User: The target is a helix-turn-helix domain-containing protein from Saccharothrix, possibly just one domain of it, and the binder is a nanobody.

Target sequence: MYHANDNRSPLWAYIEENLAELGLVPAQLADALGIHRSRFTDWKRGKSMSVETARAMAKFLGKPILDILVVSGVLTAEEANPSGTPRALYEYSDSALVFEVNRRLHARRQAGAGEPPSDGEPEVTR

Starting nanobody: QVKLQQSGGGLVQPGGSLRLSCAASESIANARAAGWYRQAPGNQRELVATILRGGATLYADSVKGRFTISRDNAKNTVYLQMNNLEPGDTAVYYCNLVVRVSRGSSEHYWGQGTQVTVSS

Modelled complex:
Amino acid sequence: MYHANDNRSPLWAYIEENLAELGLVPAQLADALGIHRSRFTDWKRGKSMSVETARAMAKFLGKPILDILVVSGVLTAEEANPSGTPRALYEYSDSALVFEVNRRLHARRQAGAGEPPSDGEPEVTR
Amino acid sequence: QVKLQQSGGGLVQPGGSLRLSCAASESIANARAAGWYRQAPGNQRELVATILRGGATLYADSVKGRFTISRDNAKNTVYLQMNNLEPGDTAVYYCNLVVRVSRGSSEHYWGQGTQVTVSS
Repeated sequence: MYHANDNRSPLWAYIEENLAELGLVPAQLADALGIHRSRFTDWKRGKSMSVETARAMAKFLGKPILDILVVSGVLTAEEANPSGTPRALYEYSDSALVFEVNRRLHARRQAGAGEPPSDGEPEVTR
Repeated sequence: QVKLQQSGGGLVQPGGSLRLSCAASESIANARAAGWYRQAPGNQRELVATILRGGATLYADSVKGRFTISRDNAKNTVYLQMNNLEPGDTAVYYCNLVVRVSRGSSEHYWGQGTQVTVSS
């Protein structure tokens, strides 16, 4: 989770929040990645990482590599999802999922009256 | 909600071994982390060992080389093999599962606790 008065780089905030969710500290990340702790200073300043480091971090944190590449600035959000197609269901808010289910059920009842269901994407927010 | 049922534990002499088990009510294959914490009287709960989704294992320095964490996804169970036990390992051991519940959010689930006592 990130908010407007946070002074951390987006990358470092992302890393710290994920470590906290896992009950881990940054030293354990450095050990697992085989890196020197000076890399944390670079990431705190917003310096990006190699694809190899991003792959290892994604595996360690249990996160998609594309999310790591976006938050590190290697890719834009559009580059990581060029079609804008649906993501995994756990990535959508409960309200977005409920809205989409209701939309589909309503469209199916109307399809019985002759109109095909329209396409729609659920909101991906928190 | 995920429910965790622990088994194992008990009283053992120094140098002995125990194996703790933690069975989950749901699949653990996609959990972000599965592991063990312990709490001795008067102390804060501390991480003992964890195994991450990608397979990496982490251990507290005090247990490295003596404890081994493993999991069996087919049985939805996490194990902690504890060898060469010392009196300082005496604590209540809790299994822990970290599950992603939404983007940017995870929940921790805890077992009921299992007493381990190492006494000469």

What is the site like?

Advisor: It spans helices and loops, with a hydrophobic patch of target Leu22, Leu24 and Phe60 flanked by charged residues such as Glu21, Lys59 and Lys63. Numbering runs sequentially along each chain, without an antibody scheme. Every structure and effect on binding here is a model's prediction, not a measurement.

User: Take the starting nanobody as the working design. Do lysine in place of Arg32 and serine in place of Arg103 damage the interface?

Advisor: Yes, predicted binding suffers. Arg32, in CDR1, forms a salt bridge with target Glu21, rests against Leu22, and hydrogen-bonds to Asn18 and the Leu61 backbone. Arg103, in CDR3, meets target Tyr90 and Glu91. The variant has no reliable pose. Lysine may be unable to reproduce arginine's network, but either mutation could be responsible.

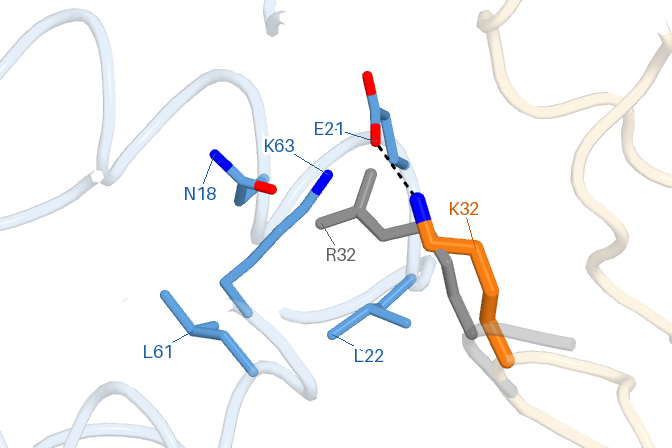
Lysine in place of Arg32 near target Asn18, Glu21 and Leu61, with the old side chain gray, the new one orange and target residues blue. In every panel, a dashed line is a polar contact in that particular model; a bond that most other predictions lack is treated as absent in the text.

User: Does valine in place of Ala56 lose or gain affinity?

Advisor: It gains predicted affinity. Ala56, in CDR2, has no consistent contact, while valine just reaches target Phe60, plausibly extending the hydrophobic contact. Binder Ser106 loses hold of target Glu21, yet this becomes the working design.

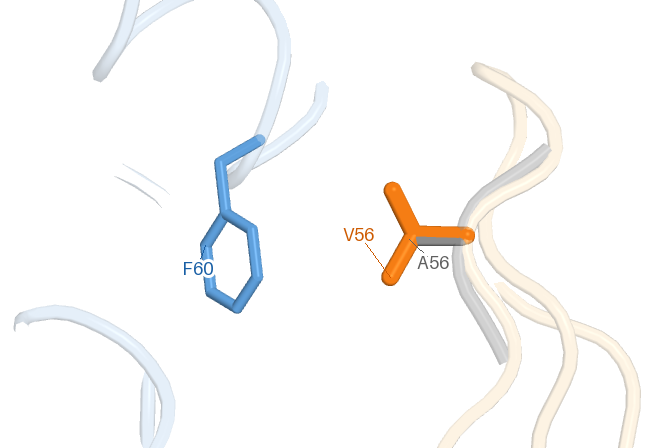
Valine in place of Ala56, with target Phe60.

User: Is the binder improved by proline in place of Ala33?

Advisor: It appears not; modelled binding worsens sharply. Ala33 grazes target Leu22, and with proline no dependable pose emerges. The rigid ring may distort CDR1 beside Arg32.

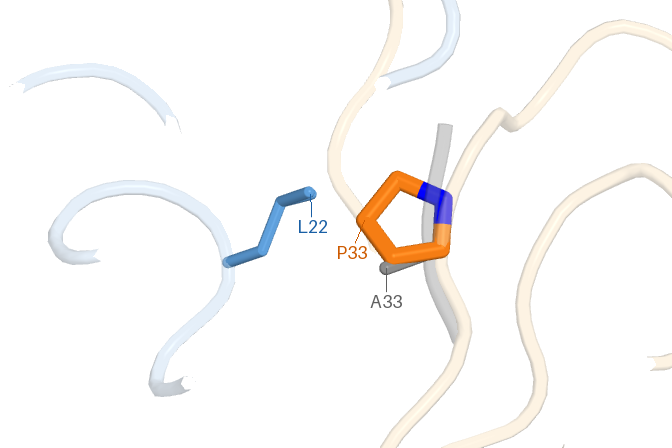
Proline in place of Ala33, with target Leu22.

User: Would I regret ordering glutamine in place of Arg100 with proline in place of Arg103?

Advisor: No, predicted binding improves greatly. In the working design, Arg100 brushes target Pro64, while Arg103 pairs with target Asp67 but lies near the like-charged Arg87. After the mutations the pose shifts: Gln100 lightly meets target Lys63, Arg87, Ser93 and Ala96, Pro103 has no stable partner, and Ser106 regains target Glu21. Shedding positive charge near basic residues may help, though neither mutation is isolated. Both carry forward.

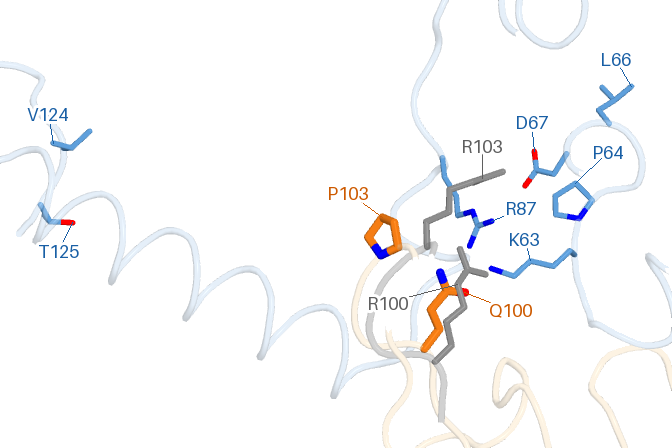
Glutamine in place of Arg100 and proline in place of Arg103, with target Lys63, Pro64, Asp67 and Arg87.

User: Is lysine in place of Ser106 an upgrade or a downgrade?

Advisor: A large predicted downgrade. Ser106, in CDR3, sits against target Glu21 and hydrogen-bonds to it. Lysine offers a complementary charge, yet the model cannot place the variant reliably. A short hydroxyl side chain probably fits here better.

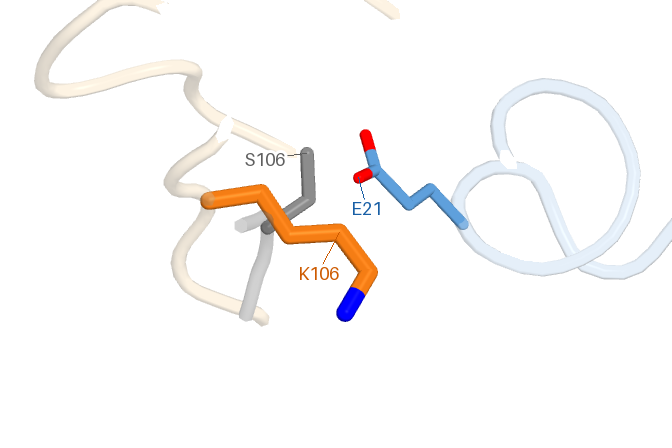
Lysine in place of Ser106, with target Glu21.

User: Do lysine in place of Asn30 and serine in place of Gly104 harm the interface?

Advisor: Yes, binding likely suffers. Position 30 has no lasting contact either way, and serine loses the faint touch of Gly104 on target Glu21. The contacts explain little, and the two effects cannot be separated.

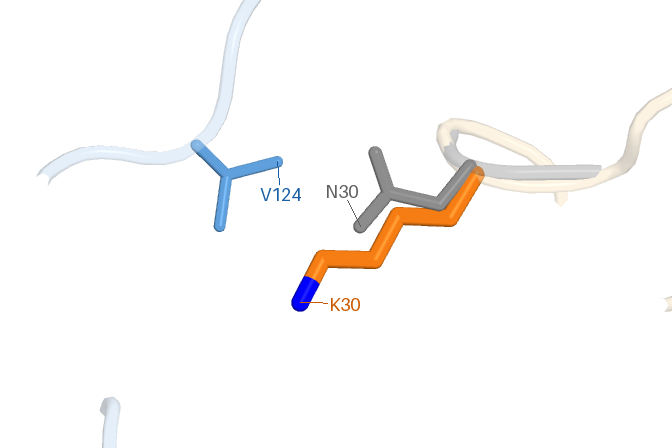
Lysine in place of Asn30, with target Val124.

User: Does affinity rise or fall with arginine in place of Ser106 and glutamine in place of His108?

Advisor: It is predicted to fall steeply. Ser106 hydrogen-bonds to target Glu21 and His108 to that residue's backbone, whereas the variant finds no convincing pose. This echoes lysine at 106, although Gln108 may contribute.

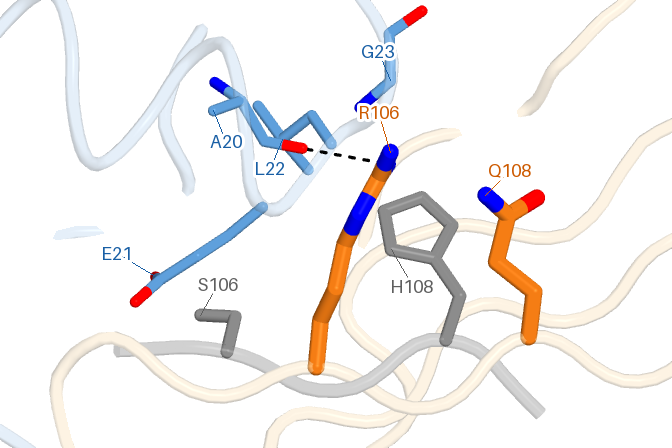
Arginine in place of Ser106 and glutamine in place of His108, with target Glu21, Leu22 and Gly23.

User: Does phenylalanine in place of Gly104 improve the binder?

Advisor: It appears not; computed binding worsens. Both residues only skim target Glu21, so the ring adds no useful packing. Perhaps CDR3 needs glycine's backbone freedom here.

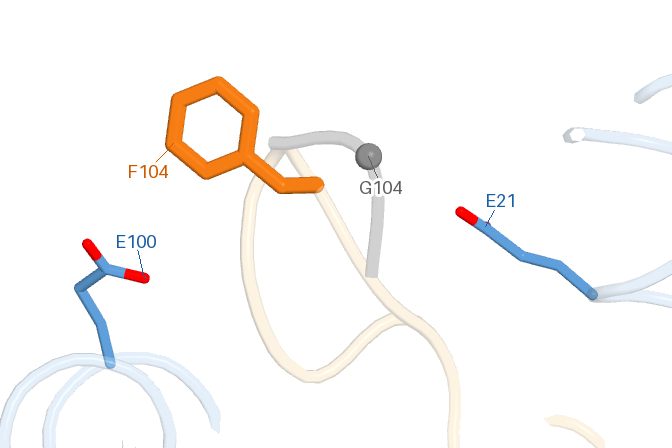
Phenylalanine in place of Gly104, with target Glu21 and Glu100.

User: Is asparagine in place of Leu52 an order I'd regret?

Advisor: Probably; predicted binding gets much worse. Leu52, in CDR2, nestles against target Leu24 and Phe60. Asparagine trades that for a hydrogen bond to the target Lys59 backbone. Binder Arg53 also loses its packing on target Gly62, and binder Asp61 approaches the like-charged target Asp31. One polar bond seems poor compensation for uncovering the hydrophobic patch.

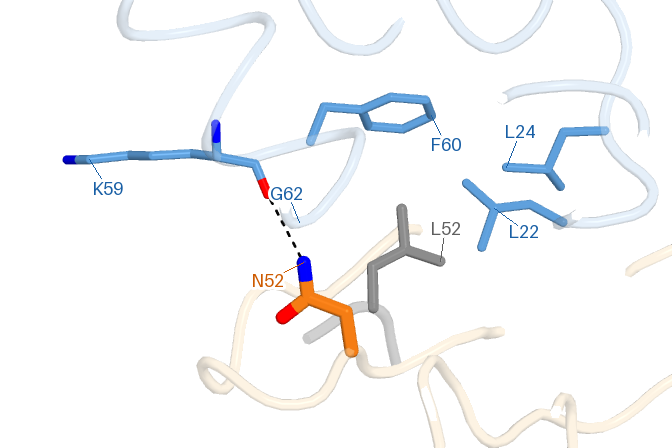
Asparagine in place of Leu52, with target Leu24, Lys59 and Phe60.

User: Is lysine in place of Arg53 a move up or down?

Advisor: A sideways move in the predictions. Both lie against target Gly62, but only arginine hydrogen-bonds to its backbone, so that bond looks dispensable. The working design keeps Arg53.

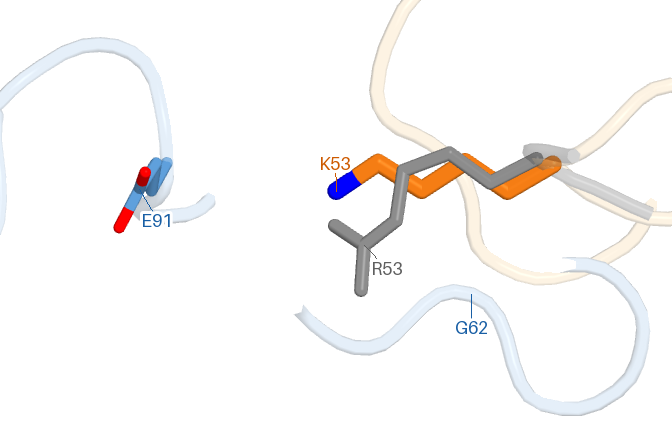
Lysine in place of Arg53, with target Gly62 and Glu91.

User: Does threonine in place of Ser105 damage the interface?

Advisor: No, binding likely holds. Each makes only glancing contact with target Glu21, and the extra methyl finds nothing new. Ser105 stays.

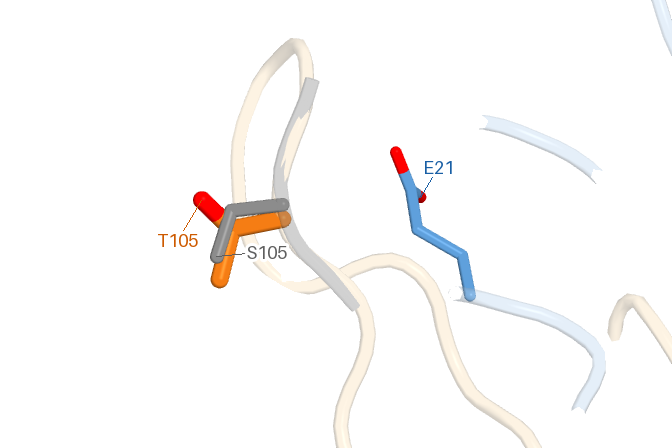
Threonine in place of Ser105, with target Glu21.

User: Do asparagine in place of Arg53 and tryptophan in place of Gln100 lose or gain affinity?

Advisor: They lose predicted affinity. Asn53 gives up target Gly62, while Trp100 replaces glutamine's light contacts with packing against target Gly62, Lys63 and Phe99. The pose shifts, pulling Val56 off target Phe60 and Ser106 off target Glu21. The bulky ring may gain its contacts at the expense of others, though Asn53 could share the blame.

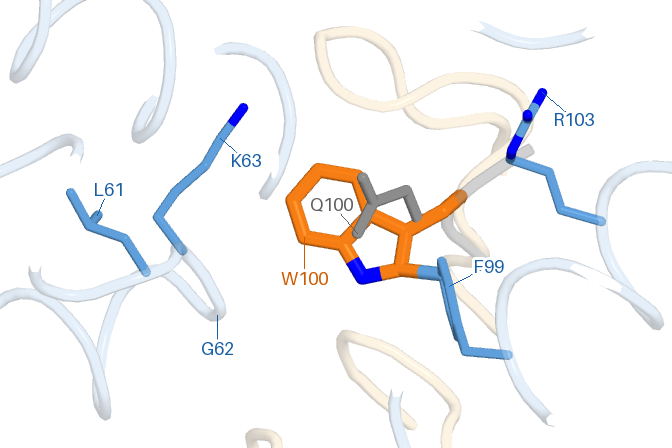
Tryptophan in place of Gln100, with target Gly62, Lys63 and Phe99.

User: Is the binder improved by glutamate in place of Gly54 and arginine in place of Glu107?

Advisor: It appears so in the model. Gly54 hardly reaches target Lys59, whereas glutamate packs against it. Their opposite charges may help, though no salt bridge appears. Position 107 has no regular contact before or after. Pro103 gains packing on target Glu91, while Leu52 loses it on target Leu24 and Arg53 on target Gly62. Neither mutation can take sole credit, and both join the working design.

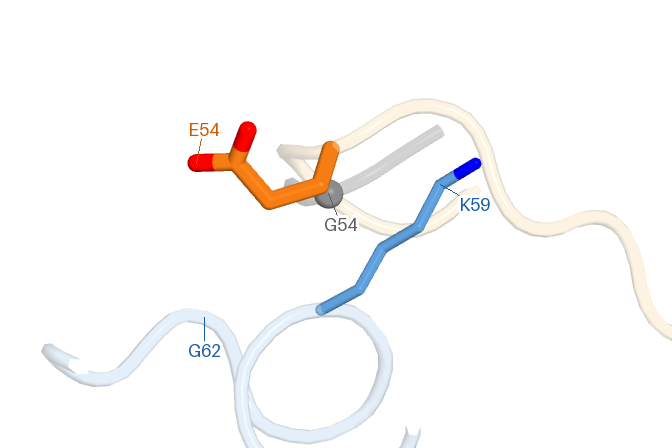
Glutamate in place of Gly54, with target Lys59 and Gly62.

User: Would I regret ordering valine in place of Ala31?

Advisor: Not really; expected binding is about the same. Neither residue engages the target, and Gln100 loses a hydrogen bond to target Lys63 at no evident cost. Ala31 stays.

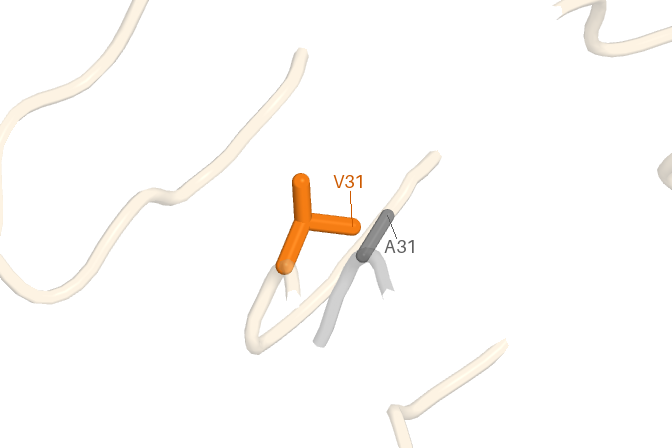
Valine in place of Ala31, with no target residue close enough to draw.

User: Is phenylalanine in place of Ala33 an upgrade or a downgrade?

Advisor: A major downgrade, as modelled. Alanine's light touch on target Leu22 gives way to no trustworthy pose. Taken with proline, this suggests the position tolerates little change in size or shape.

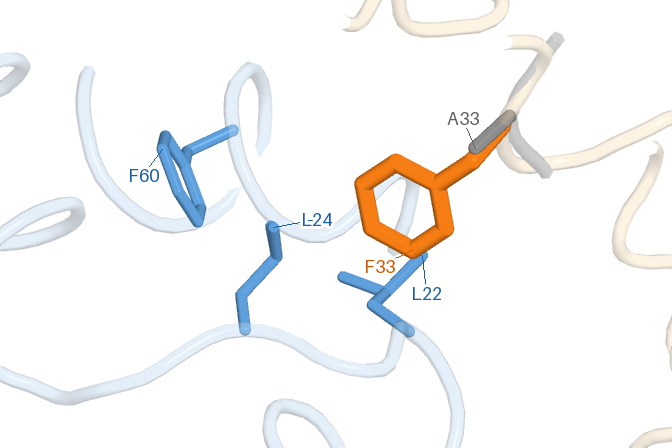
Phenylalanine in place of Ala33, with target Leu22, Leu24 and Phe60.

User: Do leucine in place of Gly104 and glycine in place of Ser106 hurt the interface?

Advisor: Yes, binding likely suffers badly. Gly104 grazes target Glu21 and Ser93, and Ser106 hydrogen-bonds to Glu21; the variant has no settled pose. Lost loop freedom and the missing hydroxyl are both plausible causes.

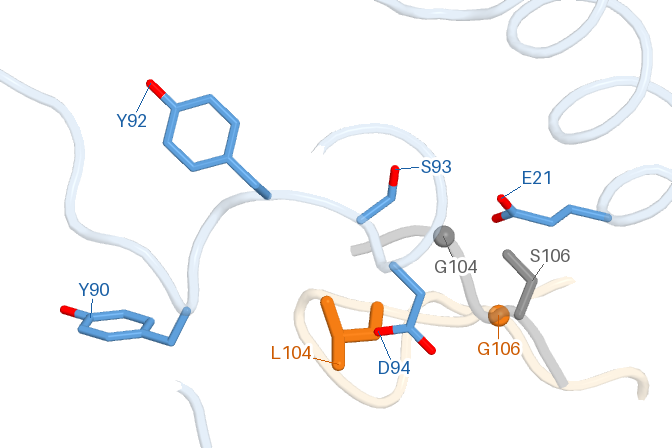
Leucine in place of Gly104 and glycine in place of Ser106, with target Glu21, Tyr92 and Ser93.

User: Which design comes out best overall?

Advisor: The one carrying Glu54, Val56, Gln100, Pro103 and Arg107 from those steps. It is predicted to bind far better than the start, with a confidently modelled interface.

Its sequence: QVKLQQSGGGLVQPGGSLRLSCAASESIANARAAGWYRQAPGNQRELVATILREGVTLYADSVKGRFTISRDNAKNTVYLQMNNLEPGDTAVYYCNLVVQVSPGSSRHYWGQGTQVTVSS

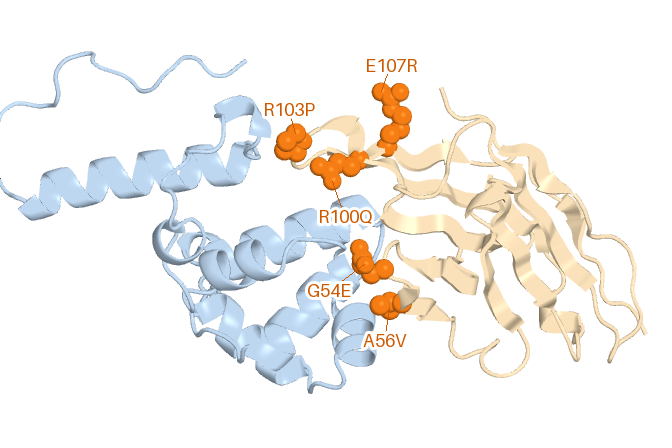
The whole final complex, with the target pale blue, the binder pale orange and side chains that differ from the start as orange spheres.

User: What does this target want from a binder?

Advisor: The predictions favor hydrophobic cover for target Phe60 and Leu24, supplied by binder Leu52, Val56 and Leu58. They also favor polar partners around target Glu21: the salt bridge from Arg32 and hydrogen bonds from Ser106 and His108, although Arg32 and His108 are never changed alone.

At the edges, they favor binder Glu54 against target Lys59, neutral Gln100 beside target Lys63, and Pro103 against target Glu91, Tyr92 and Ser93, each supported only as part of a pair of mutations. Binder positions 31, 53 and 105 accept conservative changes.

The modelled results argue against a polar residue at binder position 52, long basic side chains at 106, proline or a bulky ring at 33, and replacing Gly104.